Researcher: The target is a bacterial beta-lactamase, with this sequence: MKKTFIALSLFTTLVHADLFNDGVKAYENGNYKEAMRLYEKAALQGNTNAQYNLGVMYANGKGVRQDFTKALKWFQIAADHRDASAQYNLGIMYENGRGVRQNKSQAKEFYGQACDNGLQLGCEAYKDLNEKGF

The starting nanobody, numbered sequentially along its chain, is: EVQLVESGGGLVQPGGSLRLSCAASGGTSSGRPMGWFRQAPGKEREFVAAILWAFDKTAYADSVKGRFTISADNSKNTAYLQMNSLKPEDTAVYYCAKQNPGSSIDWGQGTLVTVSS

Co-folded model of the target and the binder:
Amino acid sequence: MKKTFIALSLFTTLVHADLFNDGVKAYENGNYKEAMRLYEKAALQGNTNAQYNLGVMYANGKGVRQDFTKALKWFQIAADHRDASAQYNLGIMYENGRGVRQNKSQAKEFYGQACDNGLQLGCEAYKDLNEKGF
Amino acid sequence: EVQLVESGGGLVQPGGSLRLSCAASGGTSSGRPMGWFRQAPGKEREFVAAILWAFDKTAYADSVKGRFTISADNSKNTAYLQMNSLKPEDTAVYYCAKQNPGSSIDWGQGTLVTVSS
Repeated sequence: MKKTFIALSLFTTLVHADLFNDGVKAYENGNYKEAMRLYEKAALQGNTNAQYNLGVMYANGKGVRQDFTKALKWFQIAADHRDASAQYNLGIMYENGRGVRQNKSQAKEFYGQACDNGLQLGCEAYKDLNEKGF
Repeated sequence: EVQLVESGGGLVQPGGSLRLSCAASGGTSSGRPMGWFRQAPGKEREFVAAILWAFDKTAYADSVKGRFTISADNSKNTAYLQMNSLKPEDTAVYYCAKQNPGSSIDWGQGTLVTVSS
């Protein structure tokens, strides 16, 4: 039983890496729909890079019609795994009311999370909102 | 595996300019923030500038605002730091950094900038 669980875990990890890397290659070749498909599979299996990339693709309308609601969902999933870039992007979305009602206090909280997780962009954005009274 | 290679460092007189480049290879997401940190001898590494090109967001340390400009070329996975009006206190090893999933950061090997007459 223990050996079976270890083998399954290694296989699942290797599959996640292959799917994500293939998605990156598709993206770099301009195959945005294929990249999206591969990222979705990897993201559903827990790949935080893929979750983040899906958020960016929906936010920018790359390979898919722009959809800030879906971007928010994918960024939130990645942010819950302590992805500092996703936390920062959530901050931007709340600050500007993209896919969610504008809320600068909530934006400041997300920027603070990004800062705490090592992203200096988050620290500077937090400071700016704090100085403005939010 | 992401690799970051800095270039453009060197010796320059006070008031001079340098442009640093950081090329990322071995690709993960190109939508991640990139930035520059520096470390002078005997001091802690400090933040200089960062950029998130997907949303055109930048940040700078107070000590370099108005003198340094960060930019990026997404098609080349490359970030640039234009350093103008250089001062002796800007002397340091400059490190490129790229934010990864979670909280991890990839670092380059560093490029030396010396500002001296």

Modeller: All structures and effects on binding here are computed predictions, not measurements.

Researcher: What happens in the first round, with S29P in CDR1 and P101V in CDR3?

Modeller: Predicted binding is essentially unchanged, so the starting design stays. Position 29 trades a hydrogen bond to the target's Asn53 for packing against its Phe20, while Val101 rests on the target's Thr48 and Asn49 as proline does. The binder's Asp62 also loses its salt bridge to the target's Lys127.

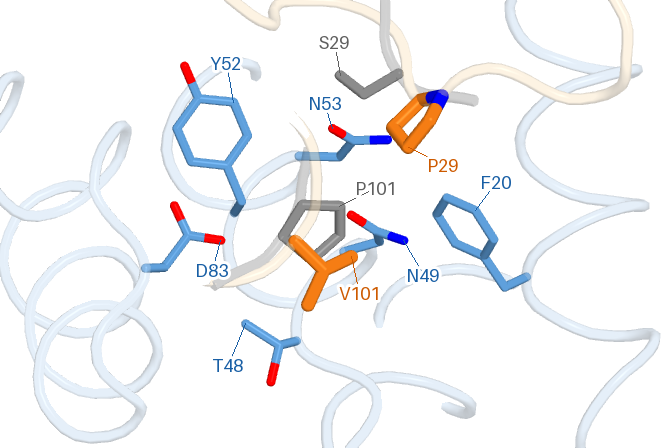
S29P and P101V near the target's Phe20, Thr48, Asn49 and Asn53, with old side chains gray, new ones orange and target residues blue. Each close-up shows one of several predicted models, with close polar atoms joined by dashes; the text goes by what most predictions agree on, which may be fewer bonds.

Researcher: What about F55Y with A59I, both in CDR2?

Modeller: The calculation strongly disfavors the pair. Originally, Phe55 lies against the target's Ala59, Asn89 and Ile92, and the binder's own Ala59 touches the target's Glu124. The mutant has no reliable placement, so either the added hydroxyl or the bulkier isoleucine could be responsible.

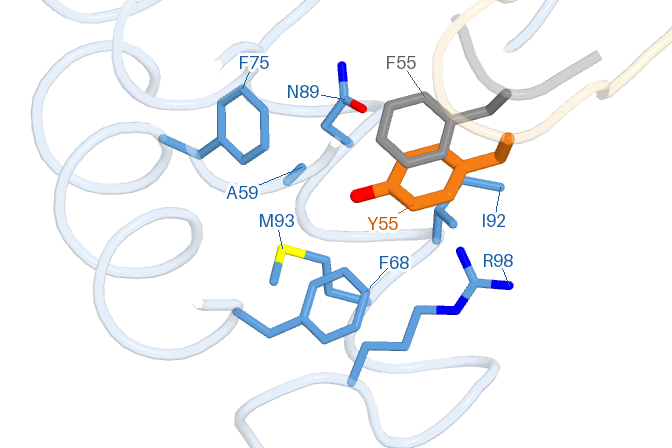
F55Y with the target's Ala59, Asn89 and Ile92.

Researcher: And S103G in CDR3?

Modeller: Predicted binding is weaker. Ser103 packs against the target's Asn117 and hydrogen-bonds to its backbone. Glycine makes a backbone hydrogen bond there but loses the packing, and may loosen the loop. Elsewhere, Phe55 gains contact with the target's Met93 and Arg98, while the Asp62 salt bridge disappears.

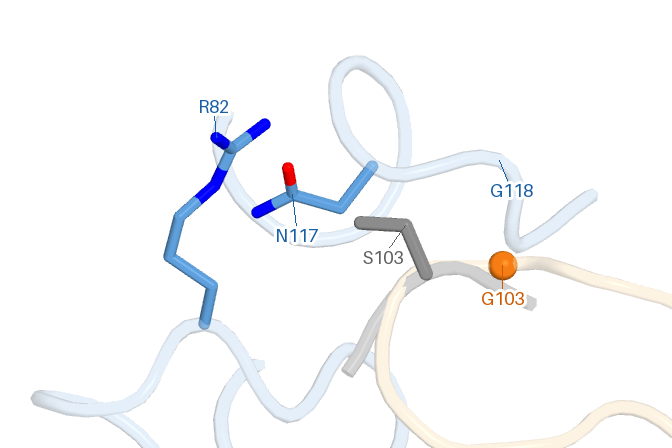
S103G beside the target's Asn117 and Gly118.

Researcher: How does Q99R, also in CDR3, fare?

Modeller: The modelled interface deteriorates. Gln99 sits against Leu119 in a target loop. A long, charged arginine may suit that hydrophobic neighbor less well, but the complex is too uncertain to show its contacts.

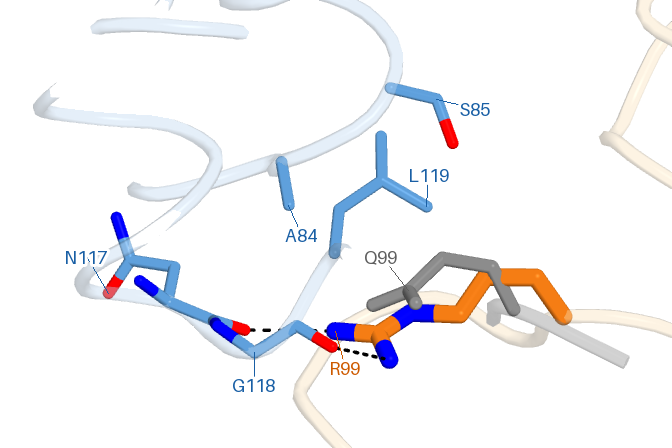
Q99R with the target's Asn117, Gly118 and Leu119.

Researcher: What does F55W do on its own?

Modeller: Predicted binding is much stronger, and this becomes the best design so far. Trp55 keeps the contact with the target's Ile92, gives up its Ala59, and reaches Met93 and Arg98. It also hydrogen-bonds to the target's Asn89, where phenylalanine only packs. A broad ring with an NH donor probably suits this partly hydrophobic, partly polar patch. The gain comes despite losing the Asp62 salt bridge.

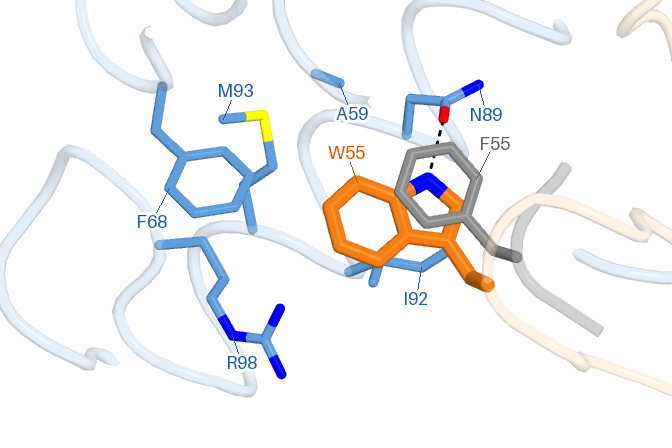
F55W among the target's Asn89, Ile92, Met93 and Arg98.

Researcher: With Trp55 in place, what comes of Q99R?

Modeller: It is again disfavored by the calculation. Arg99 retains glutamine's contact with the target's Leu119, adds Gly118, and hydrogen-bonds to the backbone of Asn117. These added contacts don't explain the decline, though partly burying a charge could carry a cost.

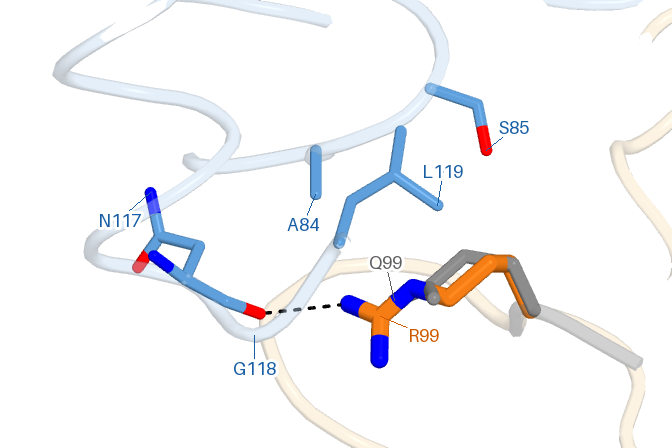
Q99R near the target's Asn117, Gly118 and Leu119.

Researcher: What about R32E in CDR1?

Modeller: The modelled interface deteriorates sharply. Arg32 forms a salt bridge with the target's Asp83, hydrogen-bonds to Asn49 and Ser85, and lies against Tyr52 and Ser85. With glutamate, no dependable binding arrangement emerges. A shorter, negative side chain would presumably break that network and repel Asp83.

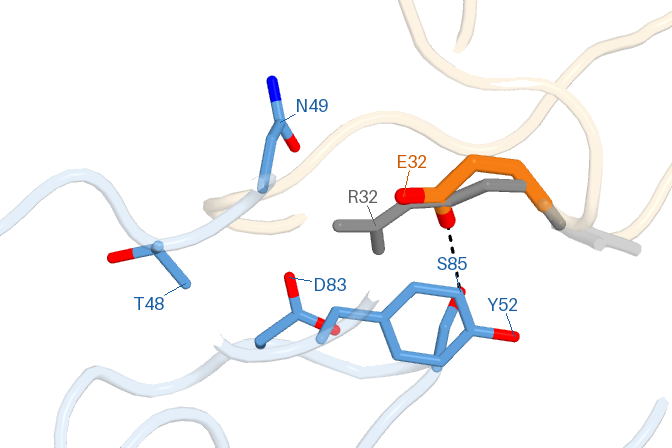
R32E with the target's Asn49, Tyr52, Asp83 and Ser85.

Researcher: And L52I in CDR2?

Modeller: Predicted binding is far weaker. Like leucine, Ile52 touches the target's Tyr88, and it adds Leu121. Trp55 gains packing against the target's Asn89, but the binder's Lys57 loses Tyr88. Isoleucine branches closer to the backbone, which may disturb how CDR2 sits.

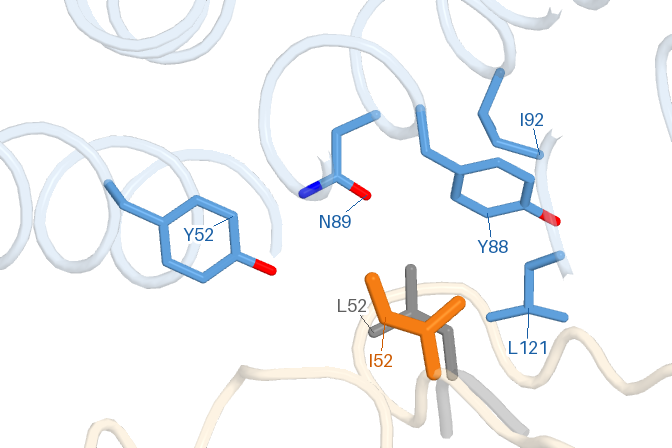
L52I beside the target's Tyr88 and Leu121.

Researcher: Suppose R32E is combined with T28S, also in CDR1?

Modeller: The pair is heavily disfavored by the calculation, and the complex cannot be placed with confidence. Thr28 only grazes the target's Val24 and Glu28, whereas Arg32 holds the network around its Asp83. Since R32E alone does similar damage, it is the likely cause.

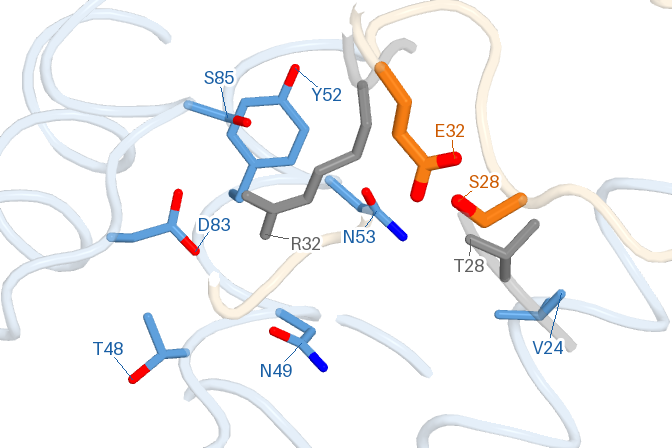
T28S and R32E with the target's Val24, Asn49, Tyr52, Asp83 and Ser85.

Researcher: What follows from P33H, in the same loop?

Modeller: Predicted binding weakens greatly. Pro33 nestles against the target's Leu119 and Leu121, and the histidine variant has no trustworthy position on the target. Proline's compact, nonpolar ring probably fits these leucines while holding the loop in shape beside Arg32.

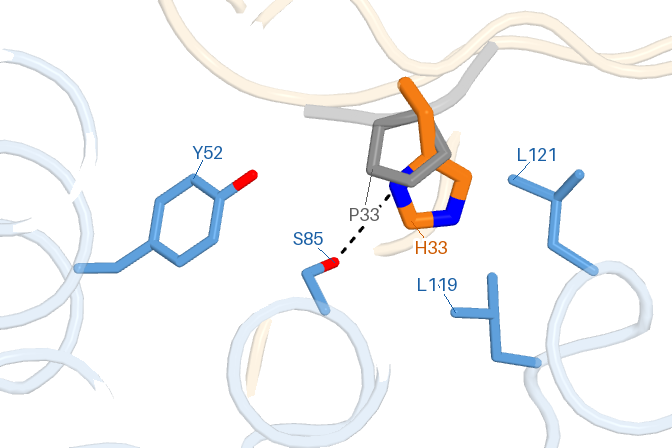
P33H near the target's Leu119 and Leu121.

Researcher: How about A59K in the binder's CDR2?

Modeller: The modelled interface deteriorates markedly. Alanine touches only the target's Glu124, while lysine also reaches Leu121 and Ala125 and forms a salt bridge with Asp128. Those contacts don't account for the loss. The site may need a small residue, which would also fit the round containing A59I.

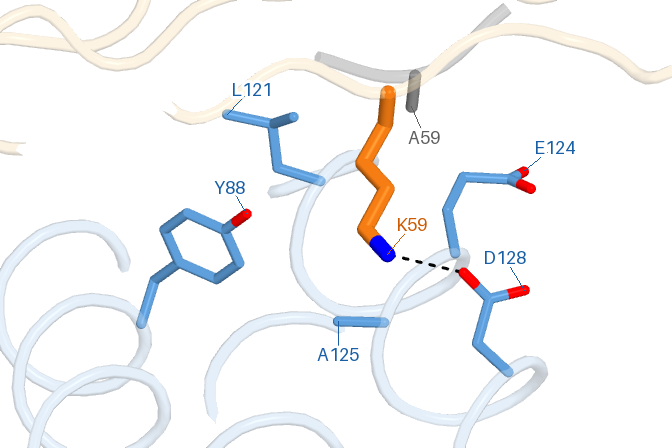
A59K with the target's Leu121, Glu124, Ala125 and Asp128.

Researcher: What about T58K in CDR2 together with P101N in CDR3?

Modeller: The calculation favors them, and both join Trp55 in the best design so far. Position 58 just brushes the target's Leu121 before and after, and Asn101 packs against the target's Asn49 as proline does. The contacts offer no explanation, and neither mutation can be credited alone.

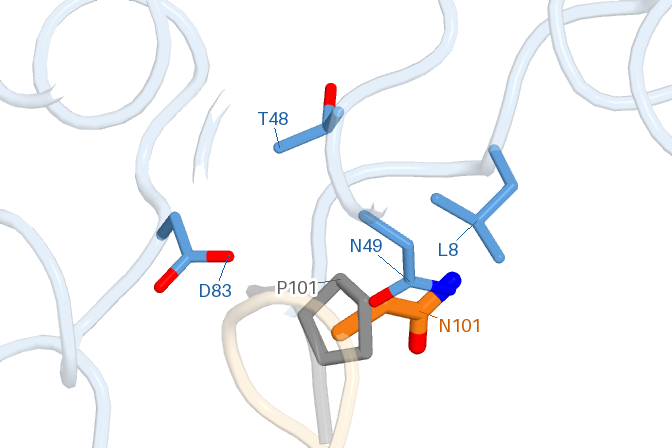
P101N beside the target's Thr48, Asn49 and Asp83.

Researcher: From there, what do K58M and G102N do?

Modeller: The modelled interface holds about level, so neither is kept. Met58, like lysine, hardly meets the target's Leu121. In CDR3, Gly102 makes a backbone hydrogen bond with the target's Ala84, whereas Asn102 has no consistent contact. That bond seems dispensable, unless the mutations offset each other.

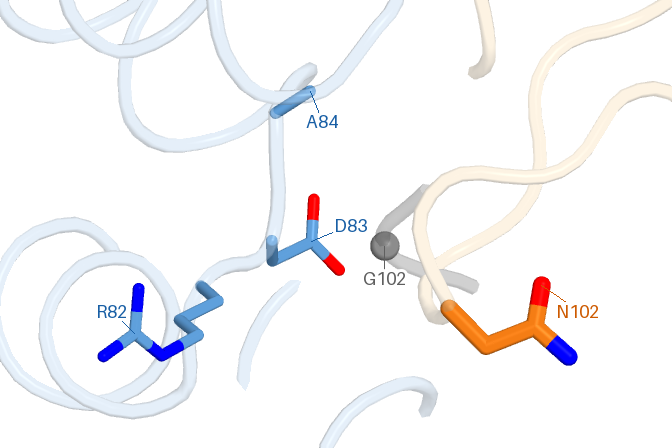
G102N near the target's Arg82, Asp83 and Ala84.

Researcher: And G26N in CDR1 with W55L?

Modeller: Predicted binding is much weaker. Position 26 only skims the target's Glu28 either way. Leu55 keeps the target's Ile92 but loses Met93, Arg98 and the hydrogen bond to Asn89, and the binder's Ser29 loses its bond to the target's Asn53. Removing the large ring is the likelier cause, although G26N may contribute.

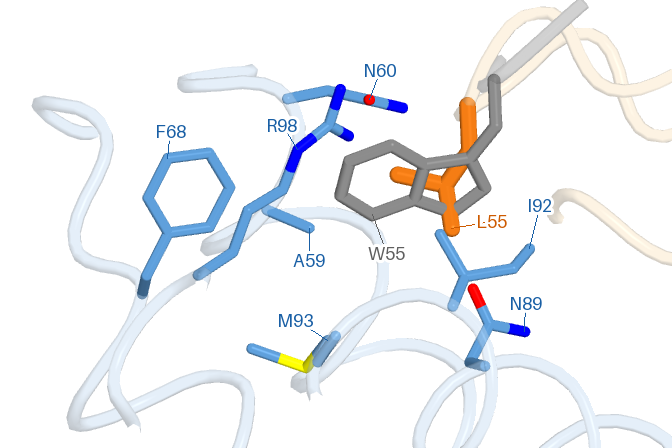
W55L with the target's Asn89, Ile92, Met93 and Arg98.

Researcher: How does L52I fare now that Lys58 and Asn101 are present?

Modeller: Once more, the calculation strongly disfavors it. Ile52 again keeps the target's Tyr88 and adds Leu121, while Trp55 picks up the target's Ala59. This time Lys57 loses nothing, so its earlier lost contact cannot be the whole story. Side-chain shape remains a plausible reason, but the contacts don't establish it.

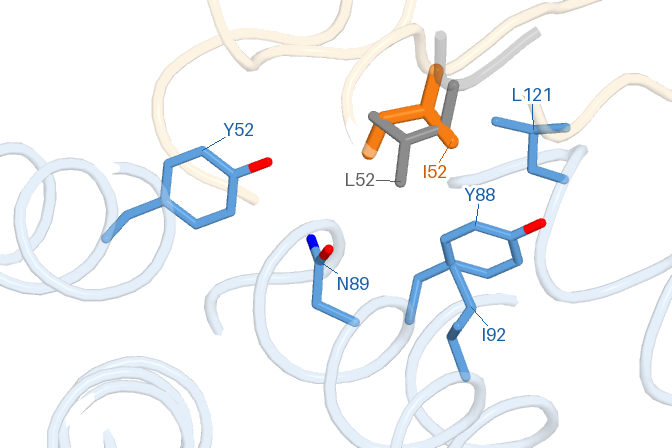
L52I with the target's Tyr88 and Leu121.

Researcher: What does A54L in CDR2 do?

Modeller: The modelled interface improves, and the mutation is kept. Alanine scarcely reaches the target's Asn60, whereas leucine packs against Val56, Ala59 and Asn60 on a target helix. The binder's Trp53 also gains the target's Asn60, and Trp55 gains its Ala59 and Phe68. The larger hydrophobic side chain probably fills spare room and settles the loop.

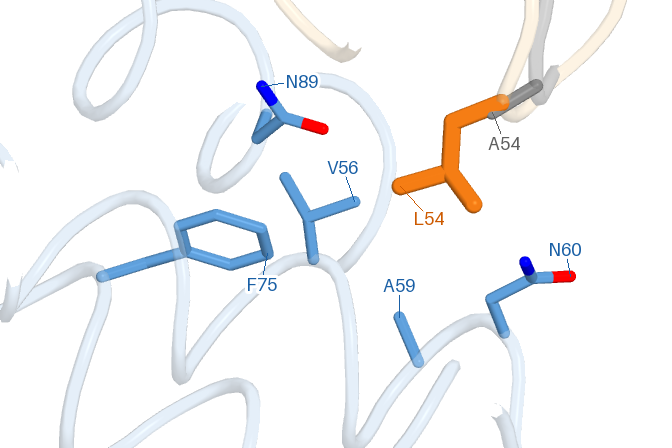
A54L against the target's Val56, Ala59 and Asn60.

Researcher: Which design is best overall?

Modeller: The one carrying A54L, F55W, T58K and P101N. Its modelled interface is confident, and its predicted binding is far stronger than the starting design's. Its sequence is: EVQLVESGGGLVQPGGSLRLSCAASGGTSSGRPMGWFRQAPGKEREFVAAILWLWDKKAYADSVKGRFTISADNSKNTAYLQMNSLKPEDTAVYYCAKQNNGSSIDWGQGTLVTVSS

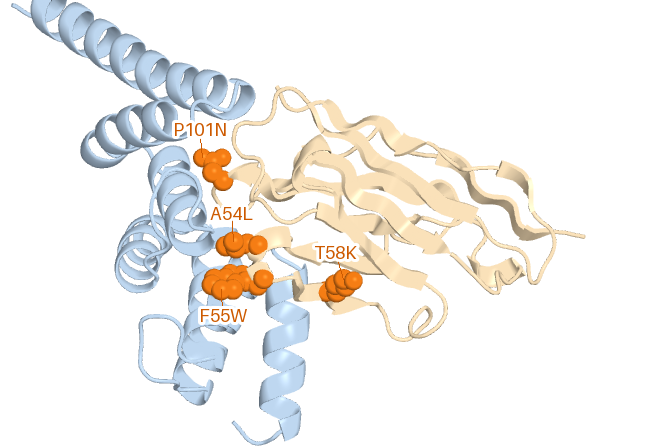
The final complex, with the target pale blue, the binder pale orange and the side chains that differ from the start as orange spheres.

Researcher: What does this target want from a binder?

Modeller: In CDR2, the predictions favor tryptophan at 55, covering the target's Ile92, Met93 and Arg98 and hydrogen-bonding to Asn89. They also favor the hydrophobic bulk of leucine at 54, leucine at 52 against the target's Tyr88, and a small alanine at 59.

In CDR1, they favor positively charged Arg32 facing the target's Asp83, and compact Pro33 against its Leu119 and Leu121. In CDR3, neutral Gln99 and Ser103 are preferred along the target loop from Asn117 to Leu119. Binder positions 58 and 101 appear more tolerant, with lysine and asparagine favored as a pair.

The calculations argue against reversing the charge at 32, histidine at 33, isoleucine at 52, lysine at 59, arginine at 99, glycine at 103 and probably a smaller residue at 55. Extra contacts, even a new salt bridge, do not by themselves mean stronger predicted binding.